Client: The target is a DsbA family protein from Leuconostoc.

Target sequence: MLSIYHFDTPLSDNCLITEQYLQKISQQIHRSHHLFFVPLINEPILKMIKDDNSSCADEPTDKASLVYRLTLDFKAAQIEGNKKARALLINLQEALTVGHQKYSRNLVINIAKKVGINITDFLYNRNSKETMQAILEDQQLAHGMMPKVQATVAIDDAVDLKTQILTDFSVNDLLPAFLPHISDDDASKKNAEASVNLA

Starting nanobody sequence: DVQLVESGGGLVQAGGSLRLSCAASGFTFSDYDMMWGRQAPGKGREWVSGISPSGDETYYADSVKGRFTISRDNAKNTLYLQMNNLKPEDTALYYCARLVKGSFSYIYWGQGTQVTVSS

Here is the predicted structure of the unmutated complex.
Amino acid sequence: MLSIYHFDTPLSDNCLITEQYLQKISQQIHRSHHLFFVPLINEPILKMIKDDNSSCADEPTDKASLVYRLTLDFKAAQIEGNKKARALLINLQEALTVGHQKYSRNLVINIAKKVGINITDFLYNRNSKETMQAILEDQQLAHGMMPKVQATVAIDDAVDLKTQILTDFSVNDLLPAFLPHISDDDASKKNAEASVNLA
Amino acid sequence: DVQLVESGGGLVQAGGSLRLSCAASGFTFSDYDMMWGRQAPGKGREWVSGISPSGDETYYADSVKGRFTISRDNAKNTLYLQMNNLKPEDTALYYCARLVKGSFSYIYWGQGTQVTVSS
Repeated sequence: MLSIYHFDTPLSDNCLITEQYLQKISQQIHRSHHLFFVPLINEPILKMIKDDNSSCADEPTDKASLVYRLTLDFKAAQIEGNKKARALLINLQEALTVGHQKYSRNLVINIAKKVGINITDFLYNRNSKETMQAILEDQQLAHGMMPKVQATVAIDDAVDLKTQILTDFSVNDLLPAFLPHISDDDASKKNAEASVNLA
Repeated sequence: DVQLVESGGGLVQAGGSLRLSCAASGFTFSDYDMMWGRQAPGKGREWVSGISPSGDETYYADSVKGRFTISRDNAKNTLYLQMNNLKPEDTALYYCARLVKGSFSYIYWGQGTQVTVSS
């Protein structure tokens, strides 16, 4: 069993590209694995949650509020599983950054439908106290896995009893870190190298 | 081959104390940062405490500060964790680990020793 964690802040410089790479690489991992995104949020957002000032606008007007809204949407989607939640956040970030769209309630509903999320449950959960508490638990997880909370990819191998920690990485550093996990034999290694050469 | 063998786990009442040991072999023990981690049922593995190669610097997770003390004996190749004022939430499988720093860091874990804290 591999547990792969990506700790990052939505809309940070490398968050989207790292998630896109991890999504592609995970399809080539032949071992049993779980891929987790763990959102890192800043102190102003943490204070808003802790002060029970939980109202978050559906159409935020500043970057901090937008990061909080995306994090709530991600955590709400995660109730239906990590794969759907990561797909939601990837599509949202693509729309906002590459597509230059404005965040709106209609945008997130359309993306949630596209990735197969139950809309009734999602609309309830995206503003729930339980989802806000889940954000706080994610921050505790991040602090438990690293002394300095920062953008990180962690690869925990429960069979080999080894954890690899990548910080201060470029996306190109991800490929070598995953090569040992793509195949259990030499024949698969050539195919994995060809596949990971993803233009 | 790196081997880390934990011992000293067991069942203890809340408020009690326990001392964990980790026998290290297959590497130059005094050259490496060492760590304790733990895994509670249904949770991911979490960092508990760390210690520098010389033993001069120690680090603790907030949840154990003031209750746990990490130490090492480089002459015996042994890492220790003194756990005081134990709580039910400290119930976990406790792992010794070696940290290898470089361009990317690697954590090599032992097999673990079970600590169970009864209420």

Consultant: All structures and outcomes here are computed predictions, with no experimental measurement behind them.

Client: Numbering sequentially along each chain, the first design makes S105R in the binder's CDR3, where Ser105 has a backbone hydrogen bond with target Ile165. What happens?

Consultant: It ranks far worse, with no reliable binding pose. Arginine's positive charge may be unwelcome here.

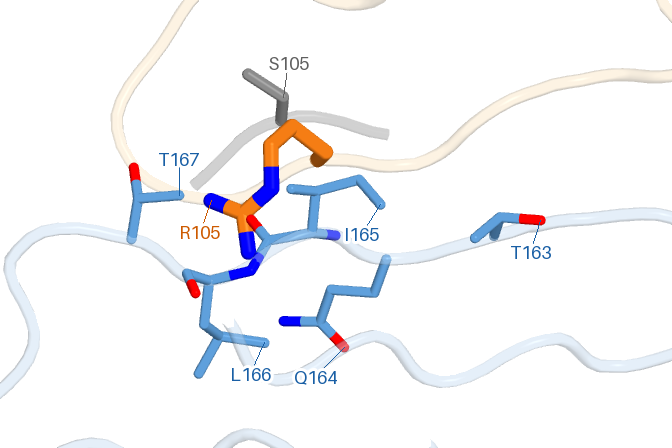
S105R overlaid on the earlier pose near target Ile165, with the old side chain gray, the new orange and target residues blue. Only one of the repeated predictions is pictured each time, with dashes for its possible hydrogen bonds; the discussion ignores those that don't recur across predictions.

Client: What about S105K with Y108W? Ser105 bonds to target Ile165, and Tyr108 rests against target Lys162.

Consultant: Computed binding drops steeply, and the binder cannot be placed confidently. Positive charge at 105 is again a suspect, though tryptophan could contribute.

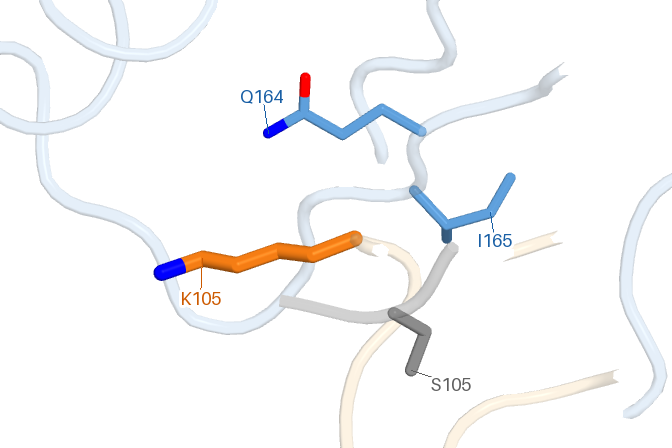
S105K overlaid on the earlier pose, beside target Gln164 and Ile165.

Client: And I107N? Ile107 pairs backbones with target Thr163 and packs against Thr163 and Ile165.

Consultant: That is computed to be strongly unfavorable, leaving no trustworthy pose. A polar amide probably cannot replace isoleucine's hydrophobic packing.

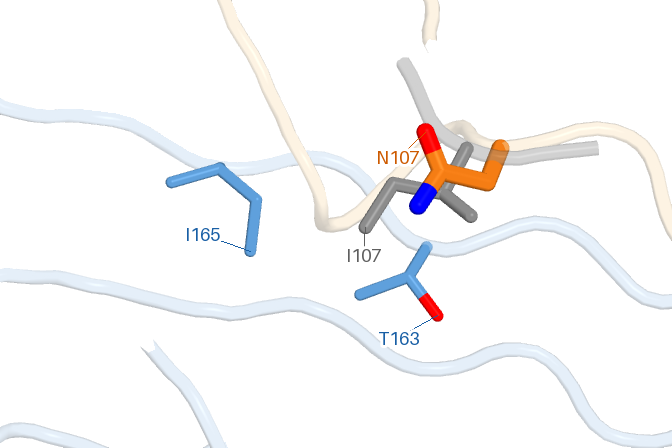
I107N overlaid on the earlier pose, beside target Thr163 and Ile165.

Client: Next come S105Y and Y106F. Ser105 bonds to target Ile165, while Tyr106 touches target Lys162 and Gln164, hydrogen bonding to the latter.

Consultant: This ranks better and becomes the working design. Tyr105 keeps the backbone bond, and Phe106 keeps the packing without the hydrogen bond. The hydroxyl at 106 seems dispensable, but the contacts don't explain the gain.

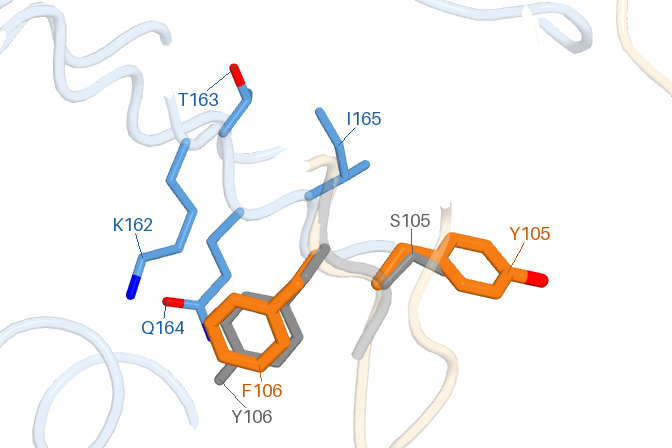
S105Y and Y106F along target Lys162 to Ile165.

Client: How about S103K with F104I? Ser103 has no consistent partner, and Phe104 lies against target Leu166, Phe169 and Asp173.

Consultant: Computed binding is about level, so neither is kept. Lys103 forms a salt bridge with target Asp173, while Ile104 touches target Gln164 and Leu166. A gain and a loss may cancel.

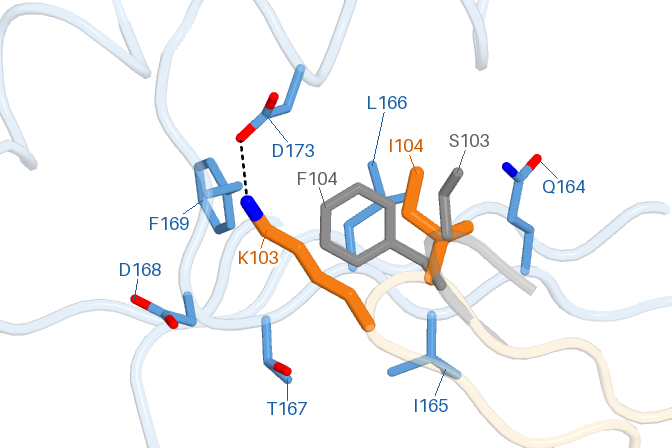
S103K and F104I near target Gln164, Leu166, Phe169 and Asp173.

Client: And F104N alone, replacing that same ring?

Consultant: It ranks about the same, and Phe104 stays. Asn104 hydrogen bonds to target Gln164 and touches Leu166, while binder Ser103 gains a backbone bond with target Thr167. These polar contacts may offset the lost aromatic packing.

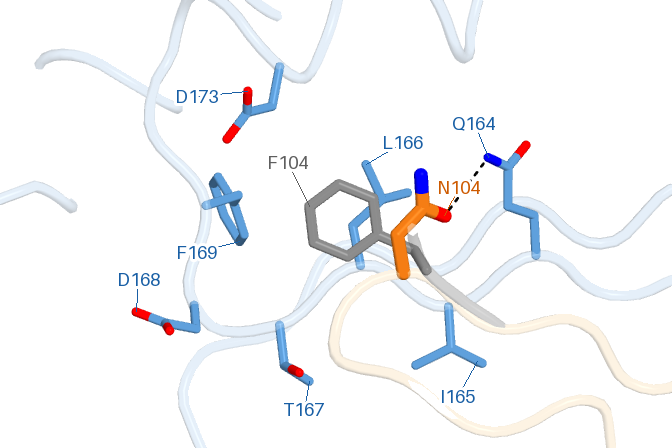
F104N near target Gln164, Leu166 and Thr167.

Client: What does I107T do? In the working design, Ile107 has its backbone bond with target Thr163.

Consultant: It ranks far worse, without a dependable pose. Threonine branches like isoleucine but is smaller and polar, so branching alone appears insufficient.

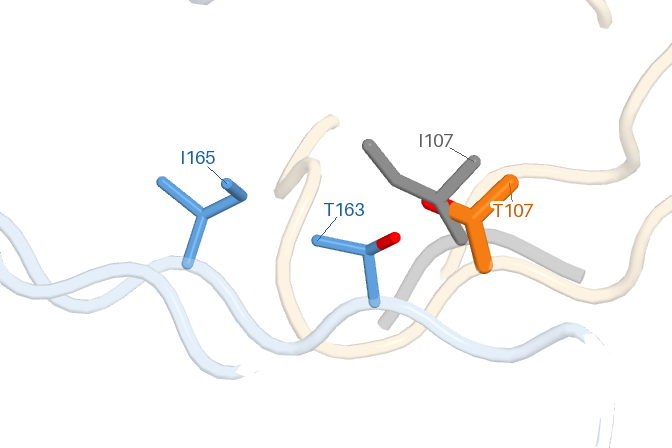
I107T overlaid on the earlier pose, beside target Thr163 and Ile165.

Client: Take F104I with I107L, changing the ring beside target Leu166 and Phe169 and the residue paired with target Thr163.

Consultant: The pair is computed to be very unfavorable, and its placement is uncertain. Ile104 was tolerated alongside Lys103, which casts suspicion on Leu107 without isolating it.

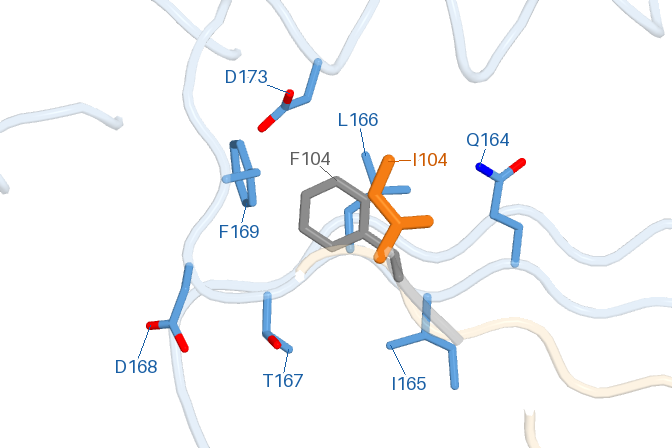
F104I near target Leu166, Phe169 and Asp173.

Client: What about I107M by itself, again opposite target Thr163?

Consultant: Computed binding falls sharply, and no convincing pose emerges. Methionine is hydrophobic but flexible and unbranched, suggesting that shape matters too.

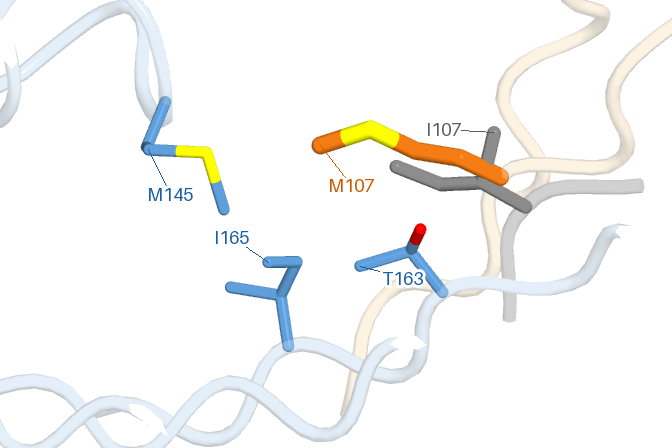
I107M near target Met145, Thr163 and Ile165.

Client: And Y105D? Tyr105's only contact is the backbone bond with target Ile165.

Consultant: Computed binding goes up, making this the working design. Asp105 keeps that bond as the pose shifts. Binder Asp33, Met35 and Trp47 now meet target Pro147, Gly144 and His143, respectively, while binder Glu46 and Trp47 lose their hold on Gly144. Negative charge may suit this position, though no salt bridge appears.

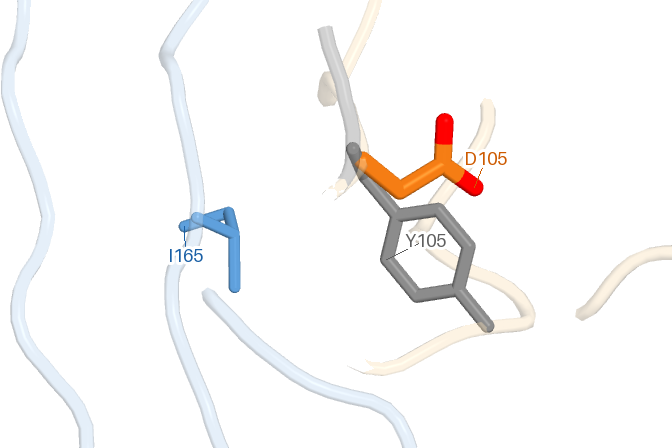
Y105D beside target Ile165.

Client: Next are S103K and F106T. Ser103 now hydrogen bonds to target Thr167 and Asp168, and Phe106 leans on target Lys162 and Gln164.

Consultant: This ranks far better, and both enter the working design. Lys103 makes a salt bridge with target Asp173, and Thr106 touches target Lys162. The pose shifts again, restoring the contacts of binder Glu46 and Trp47 with target Gly144 and setting Trp47 against target Pro147. The charge pair and threonine's preference for extended strands may both help, but their shares cannot be separated.

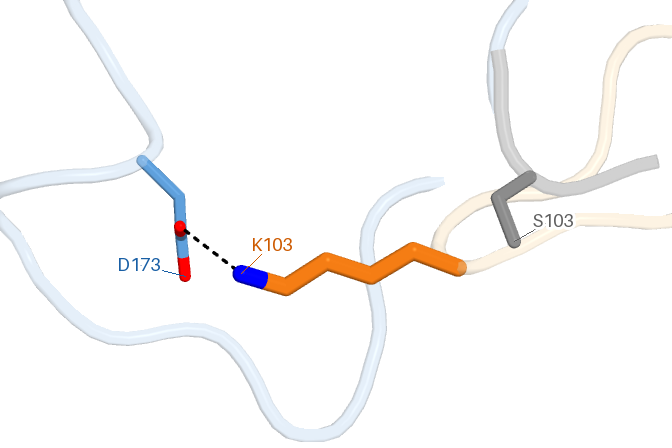
S103K beside target Asp173, with the old binder overlaid on the new pose.

Client: What happens with D105G, at the backbone bond to target Ile165?

Consultant: It is computed to be highly unfavorable. The bond survives, but binder Phe104 loses target Phe169, and binder Thr106 loses target Lys162. Glycine's flexibility may loosen the strand, and the negative charge is gone too.

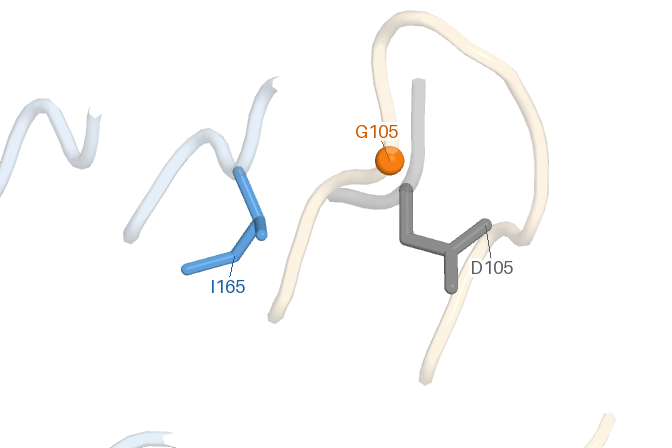
D105G beside target Ile165.

Client: And D105S with Y108F? Asp105 pairs with target Ile165, and Tyr108 contacts target Lys162.

Consultant: That ranks worse, although both contacts persist and so offer no explanation. Losing either the charge or the tyrosine hydroxyl could be responsible.

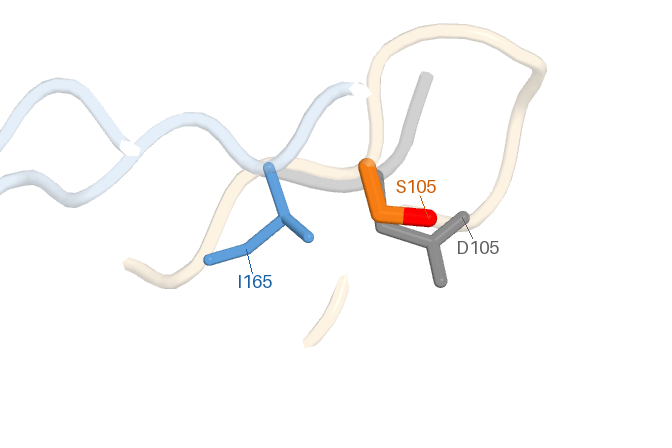
D105S beside target Ile165.

Client: How does I107P fare, where Ile107 bonds to the backbone of target Thr163?

Consultant: It ranks far worse, with no credible pose. Proline lacks a backbone amide hydrogen and probably disrupts the strand pairing.

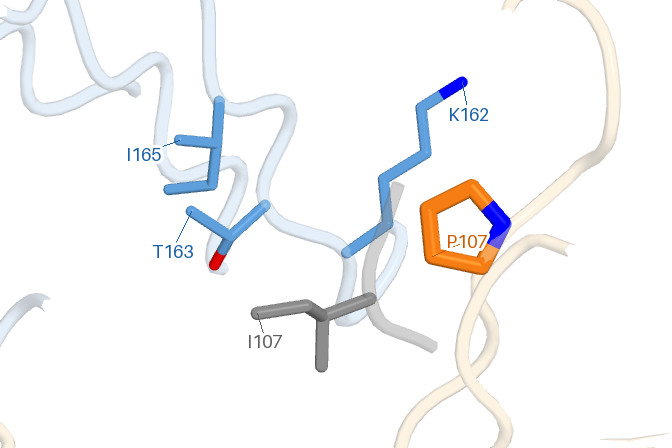
I107P overlaid on the earlier pose, near target Lys162, Thr163 and Ile165.

Client: Consider K103N with F104L. Lys103 bridges to target Asp173, and Phe104 covers target Leu166, Phe169 and Asp173.

Consultant: Computed binding goes down a long way. Asn103 trades the salt bridge for hydrogen bonds to target Thr167 and Asp168, and Leu104 reaches only target Leu166. The pose also moves, pulling binder Glu46 and Trp47 off target Gly144. Any of these losses could matter.

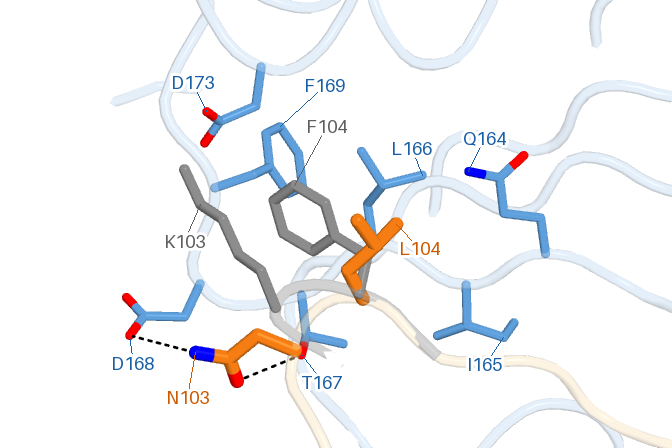
K103N and F104L near target Leu166 to Phe169 and Asp173.

Client: What about T106Y? Thr106 touches just target Lys162.

Consultant: The design ranks worse. Tyr106 spreads across target Lys162, Thr163 and Gln164, and new contacts form elsewhere, but binder Glu46 and Trp47 leave target Gly144. The larger ring may disturb how the framework sits.

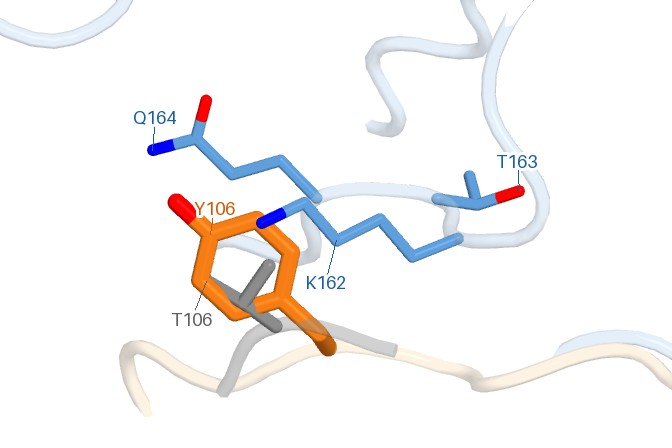
T106Y beside target Lys162, Thr163 and Gln164.

Client: And F104I with T106Y, replacing both the ring on target Leu166, Phe169 and Asp173 and the threonine on target Lys162?

Consultant: Together they are computed to be strongly unfavorable. Ile104 retains only target Leu166, Tyr106 touches target Lys162 and Gln164, and the same framework contacts disappear. Since T106Y alone costs less, Phe104's broader packing probably matters in this setting.

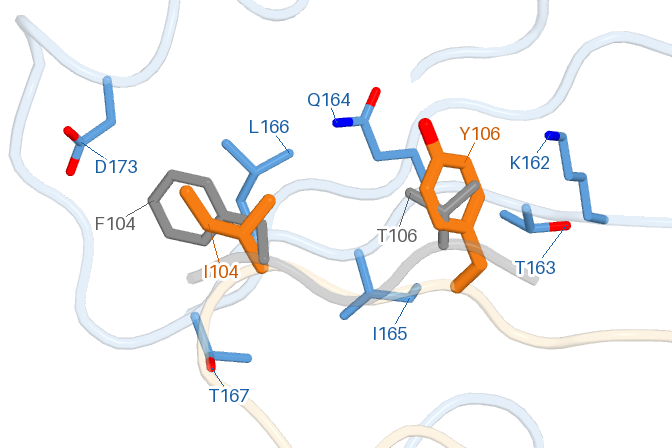
F104I and T106Y near target Lys162, Gln164, Leu166 and Asp173.

Client: Which design ranks best overall?

Consultant: The one carrying S103K, S105D and Y106T relative to the start. It ranks far better than the starting design, with a confidently predicted interface.

Its sequence is: DVQLVESGGGLVQAGGSLRLSCAASGFTFSDYDMMWGRQAPGKGREWVSGISPSGDETYYADSVKGRFTISRDNAKNTLYLQMNNLKPEDTALYYCARLVKGKFDTIYWGQGTQVTVSS

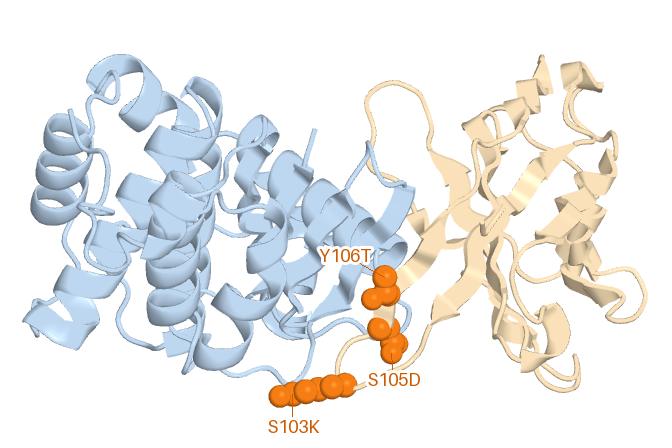
The whole final complex, with the target pale blue, the binder pale orange and side chains that differ from the start as orange spheres.

Client: So what does this target want from a binder?

Consultant: The predictions favor an extended strand, with binder positions 105, 107 and 109 pairing backbones with target Ile165, Thr163 and Leu161. Along it they prefer aspartate at 105, compact threonine over tyrosine at 106, and isoleucine at 107, where every replacement tried ranks far worse. The binder's aromatic Tyr108 and Trp109 rest on target Lys162.

In that setting, they favor lysine at 103 to pair with target Asp173, and phenylalanine at 104 to cover target Leu166 and Phe169, though 104 is more tolerant in an earlier design. Binder Glu46 and Trp47 add a framework foothold at target Gly144.

They disfavor glycine and probably positive charge at 105, and added bulk at 106 that gains local contacts while the framework loses that foothold.